Scientist: A lone glutamate stands out in an otherwise largely uncharged site on this ester cyclase from Hymenobacter.

The target sequence is: MSTQTEENKAIIRRFNHEGITQGNVATLNELLAPDFVNRTAPAGMDAGPGGMHYFFLHILQPAFTNLQVDILDQVAEGDKVTTRKAIKGLHTGELLGLAPTHRPVTIDVIDIYRLREGRLIEHWGLTTLTDVMNQLTAN

The starting nanobody is: QVQLVESGGGLVQPRGSLRLSCAASGFSISKLPMSWYRQAPGKEREMVSTIKIDGSNTNYSDSVKGRFTISRDNAKNTVYLHMNSLKPEDTAVYYCNAAFFYGGPWGQGTQVTVSS

The predicted pose of the binder on its target:
Amino acid sequence: MSTQTEENKAIIRRFNHEGITQGNVATLNELLAPDFVNRTAPAGMDAGPGGMHYFFLHILQPAFTNLQVDILDQVAEGDKVTTRKAIKGLHTGELLGLAPTHRPVTIDVIDIYRLREGRLIEHWGLTTLTDVMNQLTAN
Amino acid sequence: QVQLVESGGGLVQPRGSLRLSCAASGFSISKLPMSWYRQAPGKEREMVSTIKIDGSNTNYSDSVKGRFTISRDNAKNTVYLHMNSLKPEDTAVYYCNAAFFYGGPWGQGTQVTVSS
């Protein structure tokens, strides 16, 4: 019944830890299907696998030290996994045009991935990134 | 403060041209995709054009494709929208926005009015 959903949850946990926390290019290449689409990609960002590579490797990884992802909850049904997570780190590098503030940051995320044969093919996400950016420019 | 200031709008005759500017302060646009949006009276804000970080890949809405050109000057922290062959339906307030700042910042916008 839920062997596929439990496997899918594990794949998403691996994607977050290896892809985001470690910035592992091989994991991103393995798990993002060639036809992957980020349905909530910001305007001007590549909605395919390249956009995910860029966000994790060139936006998040250089901006933080001690970057980590805490997975707080997962729900899966069919071919979809919903994850509630917190991306945490110390803001020690440039983040989306903002100079480092050396403040601890938490970005809360709820996202949905659709999987096909162990690979990610679709993504929808909501984050507090905009709120975090505004907080970092205050004071 | 993070701020975007649009300028260059005005009243223009059909088939005319305008160049809009979007000056950013408080952050660098060099690492961000930038976009222009517009909002006509009584309509929702719609995307007009987007430019990627390196300027090599741009998108245009179908209604402006071939007539508008987006560009960026990272040294001046400024994005431009060059509008040619203007039509009355291009009448709107034009706004710029940076990627990942979808909920803001938004400037006051710059009014473009194409007379009939």

Colleague: All the structures and binding outcomes here are computed, not measured. The starting nanobody, our first working design, has no reliably predicted position on the target.

Scientist: What is the expected effect on binding of Thr50→Phe, in the nanobody's CDR2?

Colleague: It is expected to diminish binding. The ring adds bulk, but neither version is placed confidently enough for contacts to explain the loss.

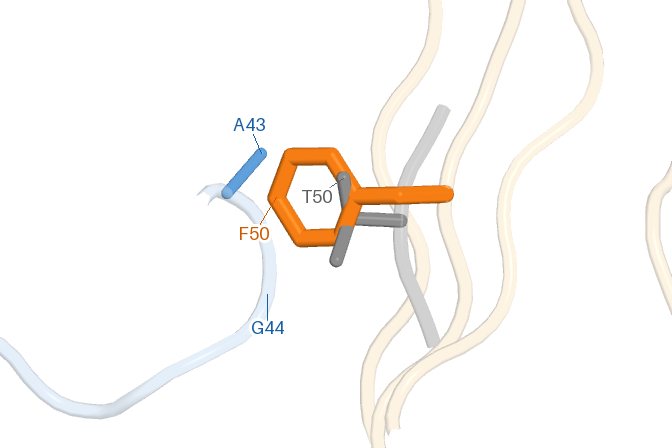
Thr50→Phe, with the old side chain gray, the new one orange, and target Ala43 and Gly44 blue. Here and below, any dashes link polar atoms that lie close in one sampled model; only those that persist from model to model count as bonds in the text.

Scientist: Does Gly55→Pro, also in CDR2, make it a weaker binder?

Colleague: No, predicted binding is about the same. Proline restricts the backbone but makes no consistent target contact. We keep glycine.

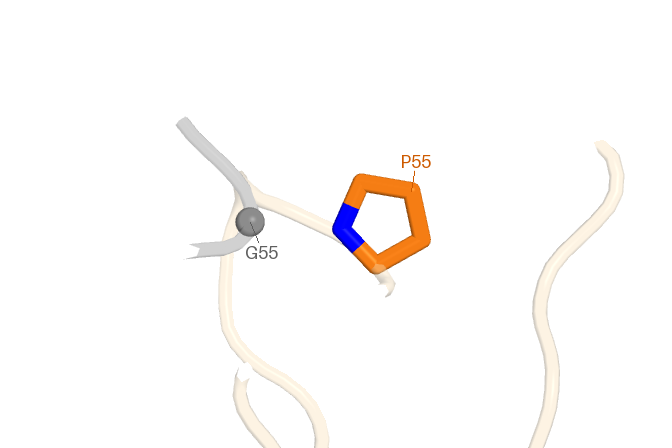
Gly55→Pro, with no target residue close enough to draw.

Scientist: What would you expect Pro33→Leu in CDR1 to do to binding?

Colleague: Probably weaken it. Leucine is larger and frees the backbone, but without a dependable pose the cause is unclear.

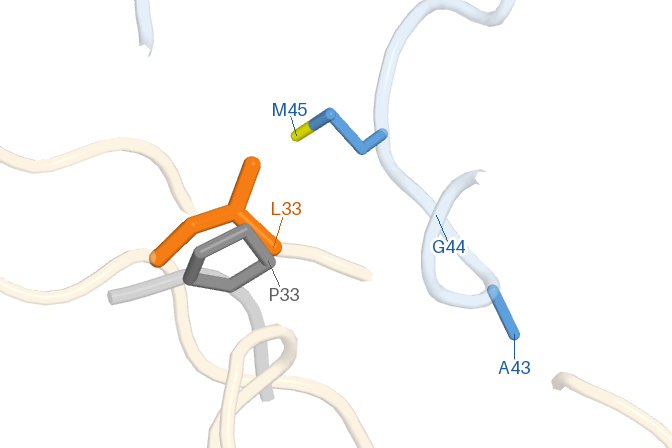
Pro33→Leu with target Ala43, Gly44 and Met45.

Scientist: Might Lys52→Phe in CDR2 make it bind more poorly?

Colleague: Yes, poorer binding is expected. A flexible, charged side chain becomes a hydrophobic ring, and there are no trustworthy contacts to compare.

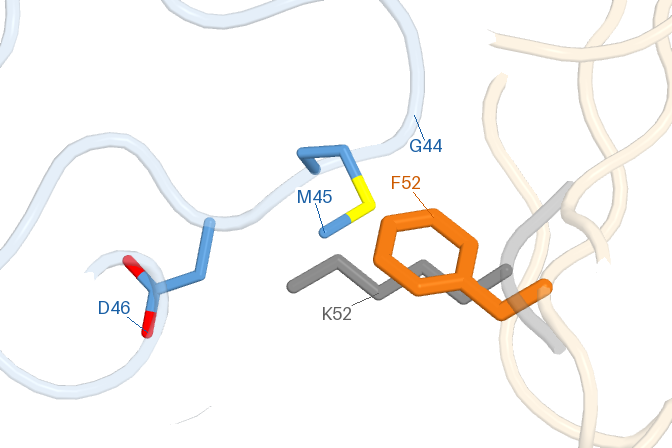
Lys52→Phe with target Gly44, Met45 and Asp46.

Scientist: What is the expected effect of Ser28→Tyr in CDR1 together with Thr50→Leu?

Colleague: The pair is expected to diminish binding. Both mutations add bulk and the pose stays uncertain, so neither can be singled out.

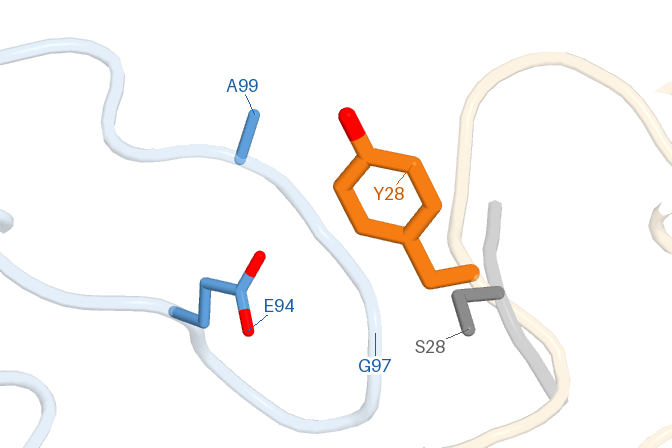
Ser28→Tyr with target Glu94, Gly97 and Ala99.

Scientist: Does Tyr102→Ser in CDR3 weaken binding?

Colleague: No, predicted binding is roughly unchanged. The nanobody finds no clear placement with or without that ring, and tyrosine stays.

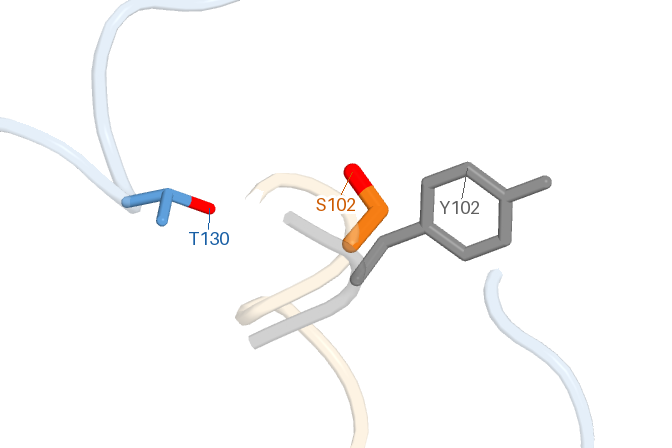
Tyr102→Ser with target Thr130.

Scientist: What would Phe27→Asp in CDR1 do, if anything?

Colleague: Probably weaken binding. Phenylalanine here often supports a nanobody's CDR1 loop, which a charge might disturb, though no reliable contacts confirm that.

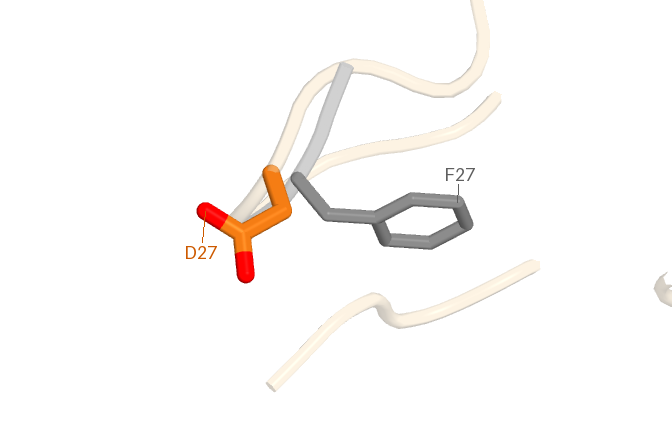
Phe27→Asp, with the old binder laid onto the new pose and no target residue close enough to draw.

Scientist: Might the design with Phe101→Lys in CDR3 bind more poorly?

Colleague: Yes, that is the prediction. It trades an aromatic surface for a positive charge, but the pose remains too uncertain to say what is lost.

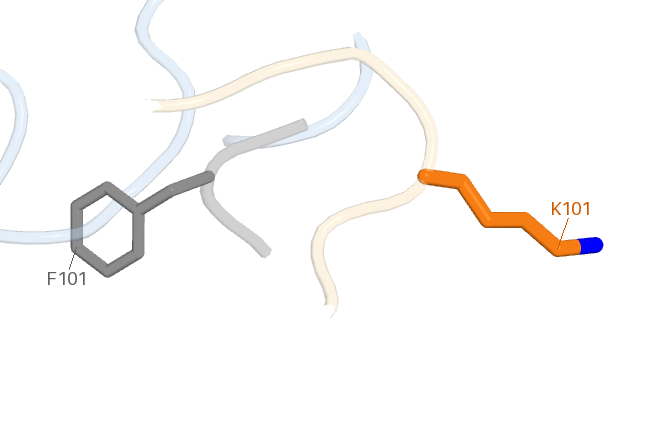
Phe101→Lys, with the old binder laid onto the new pose and no target residue within drawing range.

Scientist: What effect is expected from Pro33→Tyr?

Colleague: It is expected to diminish binding. As with leucine, extra bulk may be unwelcome here, although there is again no dependable pose.

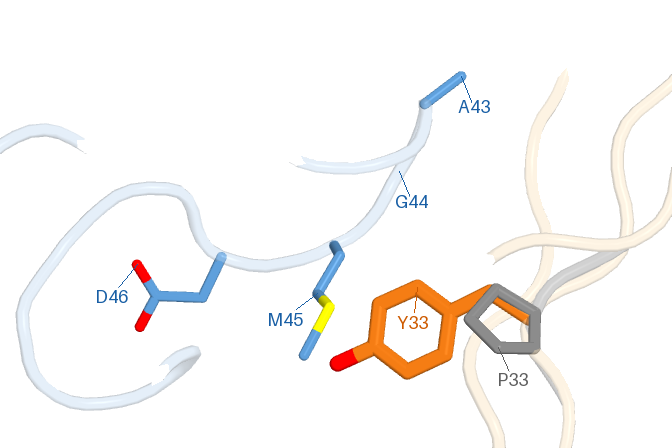
Pro33→Tyr with target Ala43, Gly44, Met45 and Asp46.

Scientist: Does Thr50→Gln make it a weaker binder?

Colleague: Yes, it is predicted to be weaker, with its placement unresolved. Polar glutamine and nonpolar phenylalanine both lose, which suggests size is the problem. The starting sequence remains the working design.

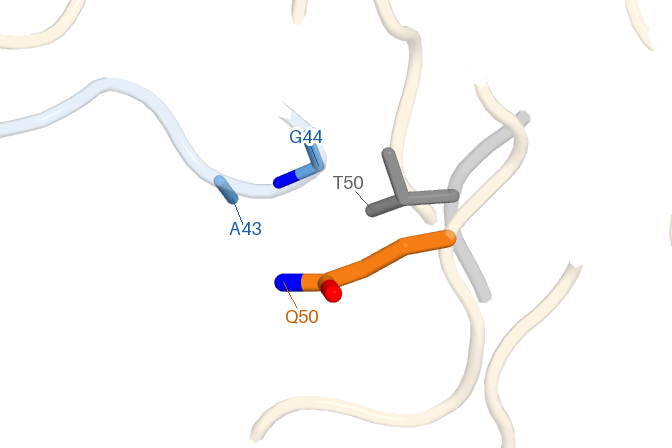
Thr50→Gln with target Ala43 and Gly44.

Scientist: What would you expect Lys31→Tyr in CDR1, together with Tyr102→Phe, to do to binding?

Colleague: Probably strengthen it, and a defined pose now appears. The binder's Tyr31 hydrogen-bonds to the target's Glu94 and rests against Glu94, Leu96 and Gly97. The binder's Phe102 lies on target strand residues His123, Gly125, Leu126 and Thr127.

Glycines leave room for flat rings to approach the backbone, which may suit both mutations. Neither gets sole credit, and both enter the working design.

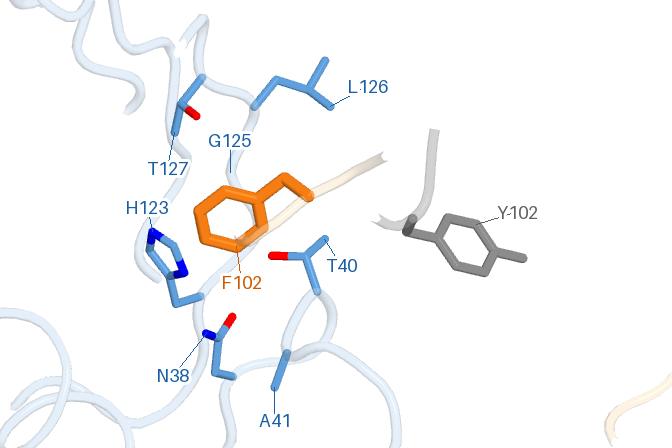
Tyr102→Phe, with the old binder laid onto the new pose, beside target residues including His123, Gly125, Leu126 and Thr127.

Scientist: Might adding Gly104→Phe in CDR3 make it bind more poorly?

Colleague: No, predicted binding is similar. Glycine grazes the target's Thr130, whereas the ring packs against it. Other contacts shift, perhaps cancelling any gain: the binder's Phe100, for instance, picks up target Pro42 but loses Leu96. We keep glycine.

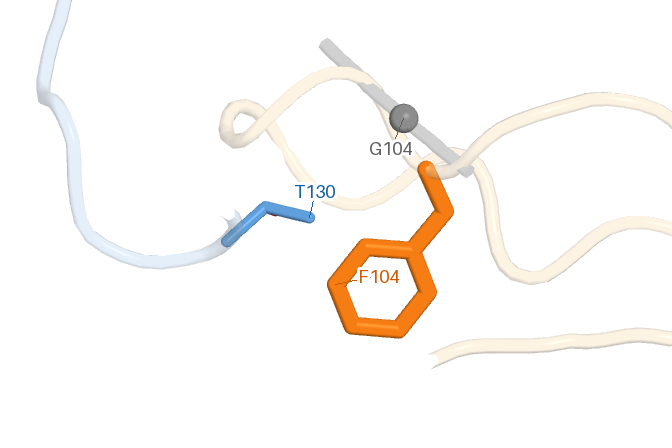
Gly104→Phe with target Thr130.

Scientist: What is the expected effect of Phe27→Asn with Ser35→Ala, both in CDR1?

Colleague: They are expected to diminish binding greatly, and the defined pose is lost. Beforehand, Phe27 only brushes target Leu96 and Met133, and Ser35 only brushes target Ala43. They may support the nanobody's own shape, but their effects cannot be separated. Both original residues stay.

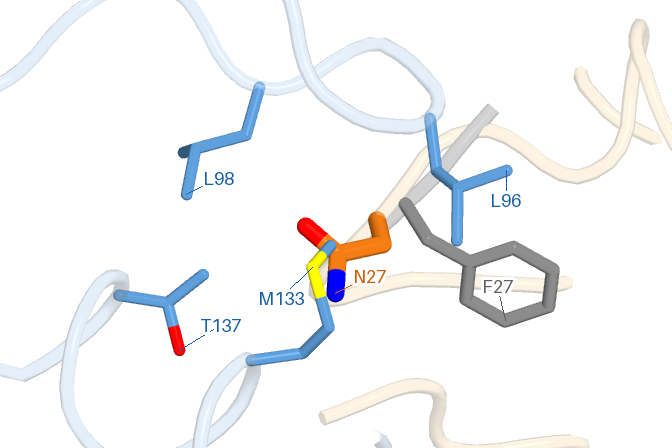
Phe27→Asn, with the variant laid onto the earlier pose, beside target Leu96, Leu98, Met133 and Thr137.

Scientist: Does Pro33→Gly make it a weaker binder?

Colleague: No, a stronger one is predicted, and glycine joins the working design. Proline presses against the target's Ala43, Gly44 and Met45, while glycine only skims them. The binder's Ala99 gains packing on Met45, though its Phe100 and Phe102 lose target Met133 and Leu126, respectively. Given the losses with leucine and tyrosine, I infer that this target loop needs room.

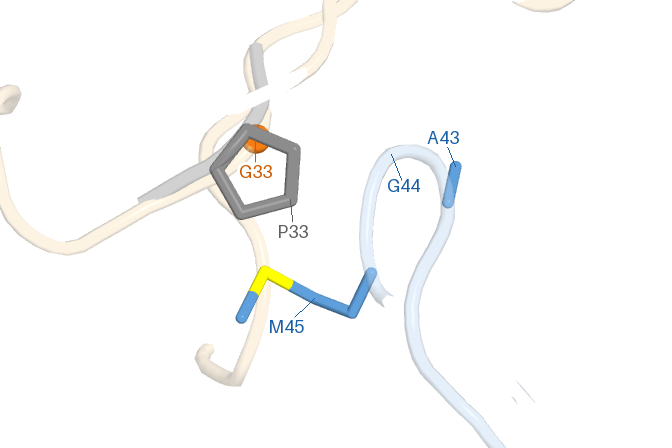
Pro33→Gly with target Ala43, Gly44 and Met45.

Scientist: What would you expect Tyr31→Phe to do to binding?

Colleague: Probably weaken it sharply. Tyr31 packs against target Ile59, Glu94, Leu96 and Gly97, with a hydrogen bond to Glu94 and a backbone hydrogen bond to Tyr54. With phenylalanine, no reliable pose remains. Only the hydroxyl is removed, so its hydrogen bonding likely anchors the loop. We keep tyrosine.

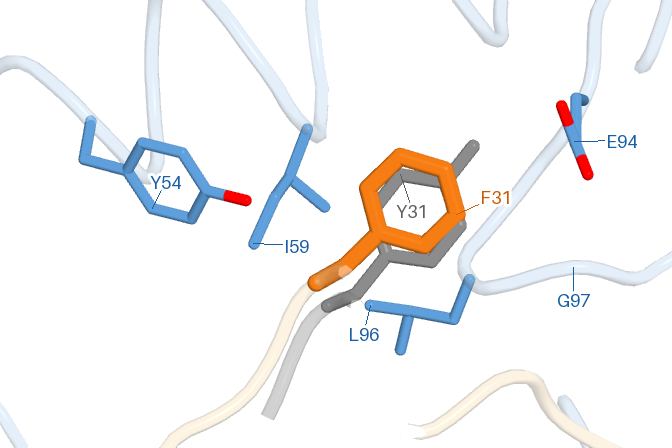
Tyr31→Phe with target Tyr54, Ile59, Glu94, Leu96 and Gly97.

Scientist: Might the design with Gly26→Met in CDR1 bind more poorly?

Colleague: No, it is expected to bind better, and it becomes the working design. Glycine scarcely reaches target Leu98, Met133 and Thr137, whereas methionine settles against Thr137. The binder's Phe100 also regains target Met133 while losing Leu129. A flexible, nonpolar side chain plausibly extends the packing along this helix.

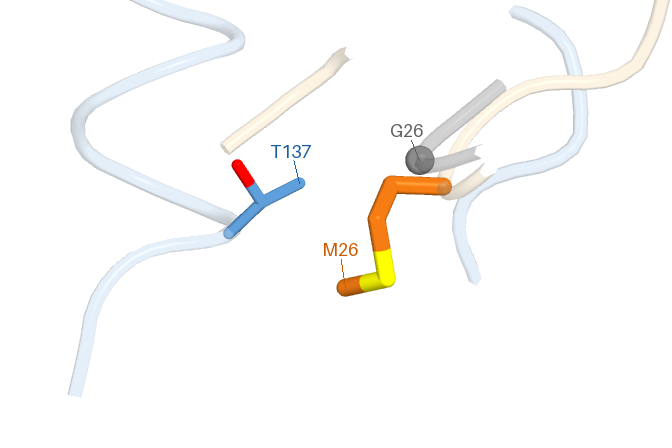
Gly26→Met with target Thr137.

Scientist: What is the expected effect of Thr50→Ser?

Colleague: It is expected to enhance binding, so serine is carried forward. Both residues sit against the target's Ala43, so the contacts alone don't explain the gain. Dropping a methyl group may ease a tight fit, consistent with the losses for larger replacements.

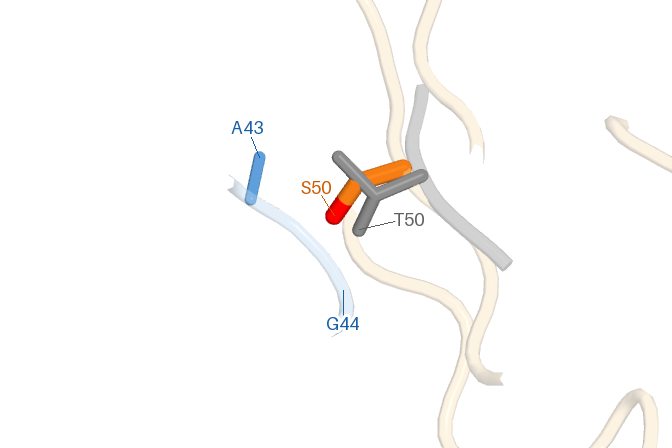
Thr50→Ser with target Ala43 and Gly44.

Scientist: Which design comes out best overall?

Colleague: The one combining Gly26→Met, Lys31→Tyr, Pro33→Gly, Thr50→Ser and Tyr102→Phe. It is predicted to bind far better than the start, with moderate confidence in the modelled interface.

Its sequence is: QVQLVESGGGLVQPRGSLRLSCAASMFSISYLGMSWYRQAPGKEREMVSSIKIDGSNTNYSDSVKGRFTISRDNAKNTVYLHMNSLKPEDTAVYYCNAAFFFGGPWGQGTQVTVSS

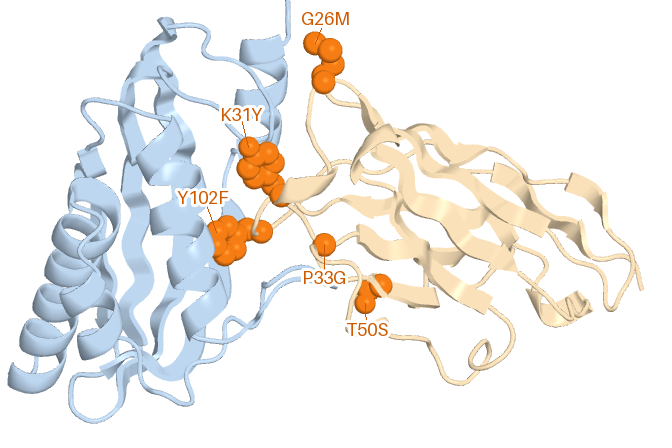
The final complex, with the target pale blue, the binder pale orange and side chains that differ from the start as orange spheres.

Scientist: So what does this target want from a binder?

Colleague: The predictions favor aromatic packing with a polar anchor. Binder position 31 needs tyrosine, with its ring against the target's Leu96 and Gly97 and a hydrogen bond to Glu94. In CDR3, phenylalanines cover much of the site: Phe100 meets target Leu96, Leu129, Thr130 and Met133; Phe101 meets target Met45, Tyr54, Phe55 and Ile59; and Phe102 meets target Phe55 and the strand around Gly125.

Around these, they favor methionine at binder position 26, against target Thr137, and small residues facing the target's Ala43 loop: glycine at 33 and serine at 50. The binder's unchanged Ile53 adds packing on target Met45 and Tyr54, its Gln1 and Val2 hydrogen-bond to target Asn134, and its Ser28 pairs backbones with target Leu96.

The predictions argue against bulk at binder positions 33 and 50, phenylalanine at 52, lysine at 101, polar replacements for Phe27, and removing the hydroxyl of Tyr31.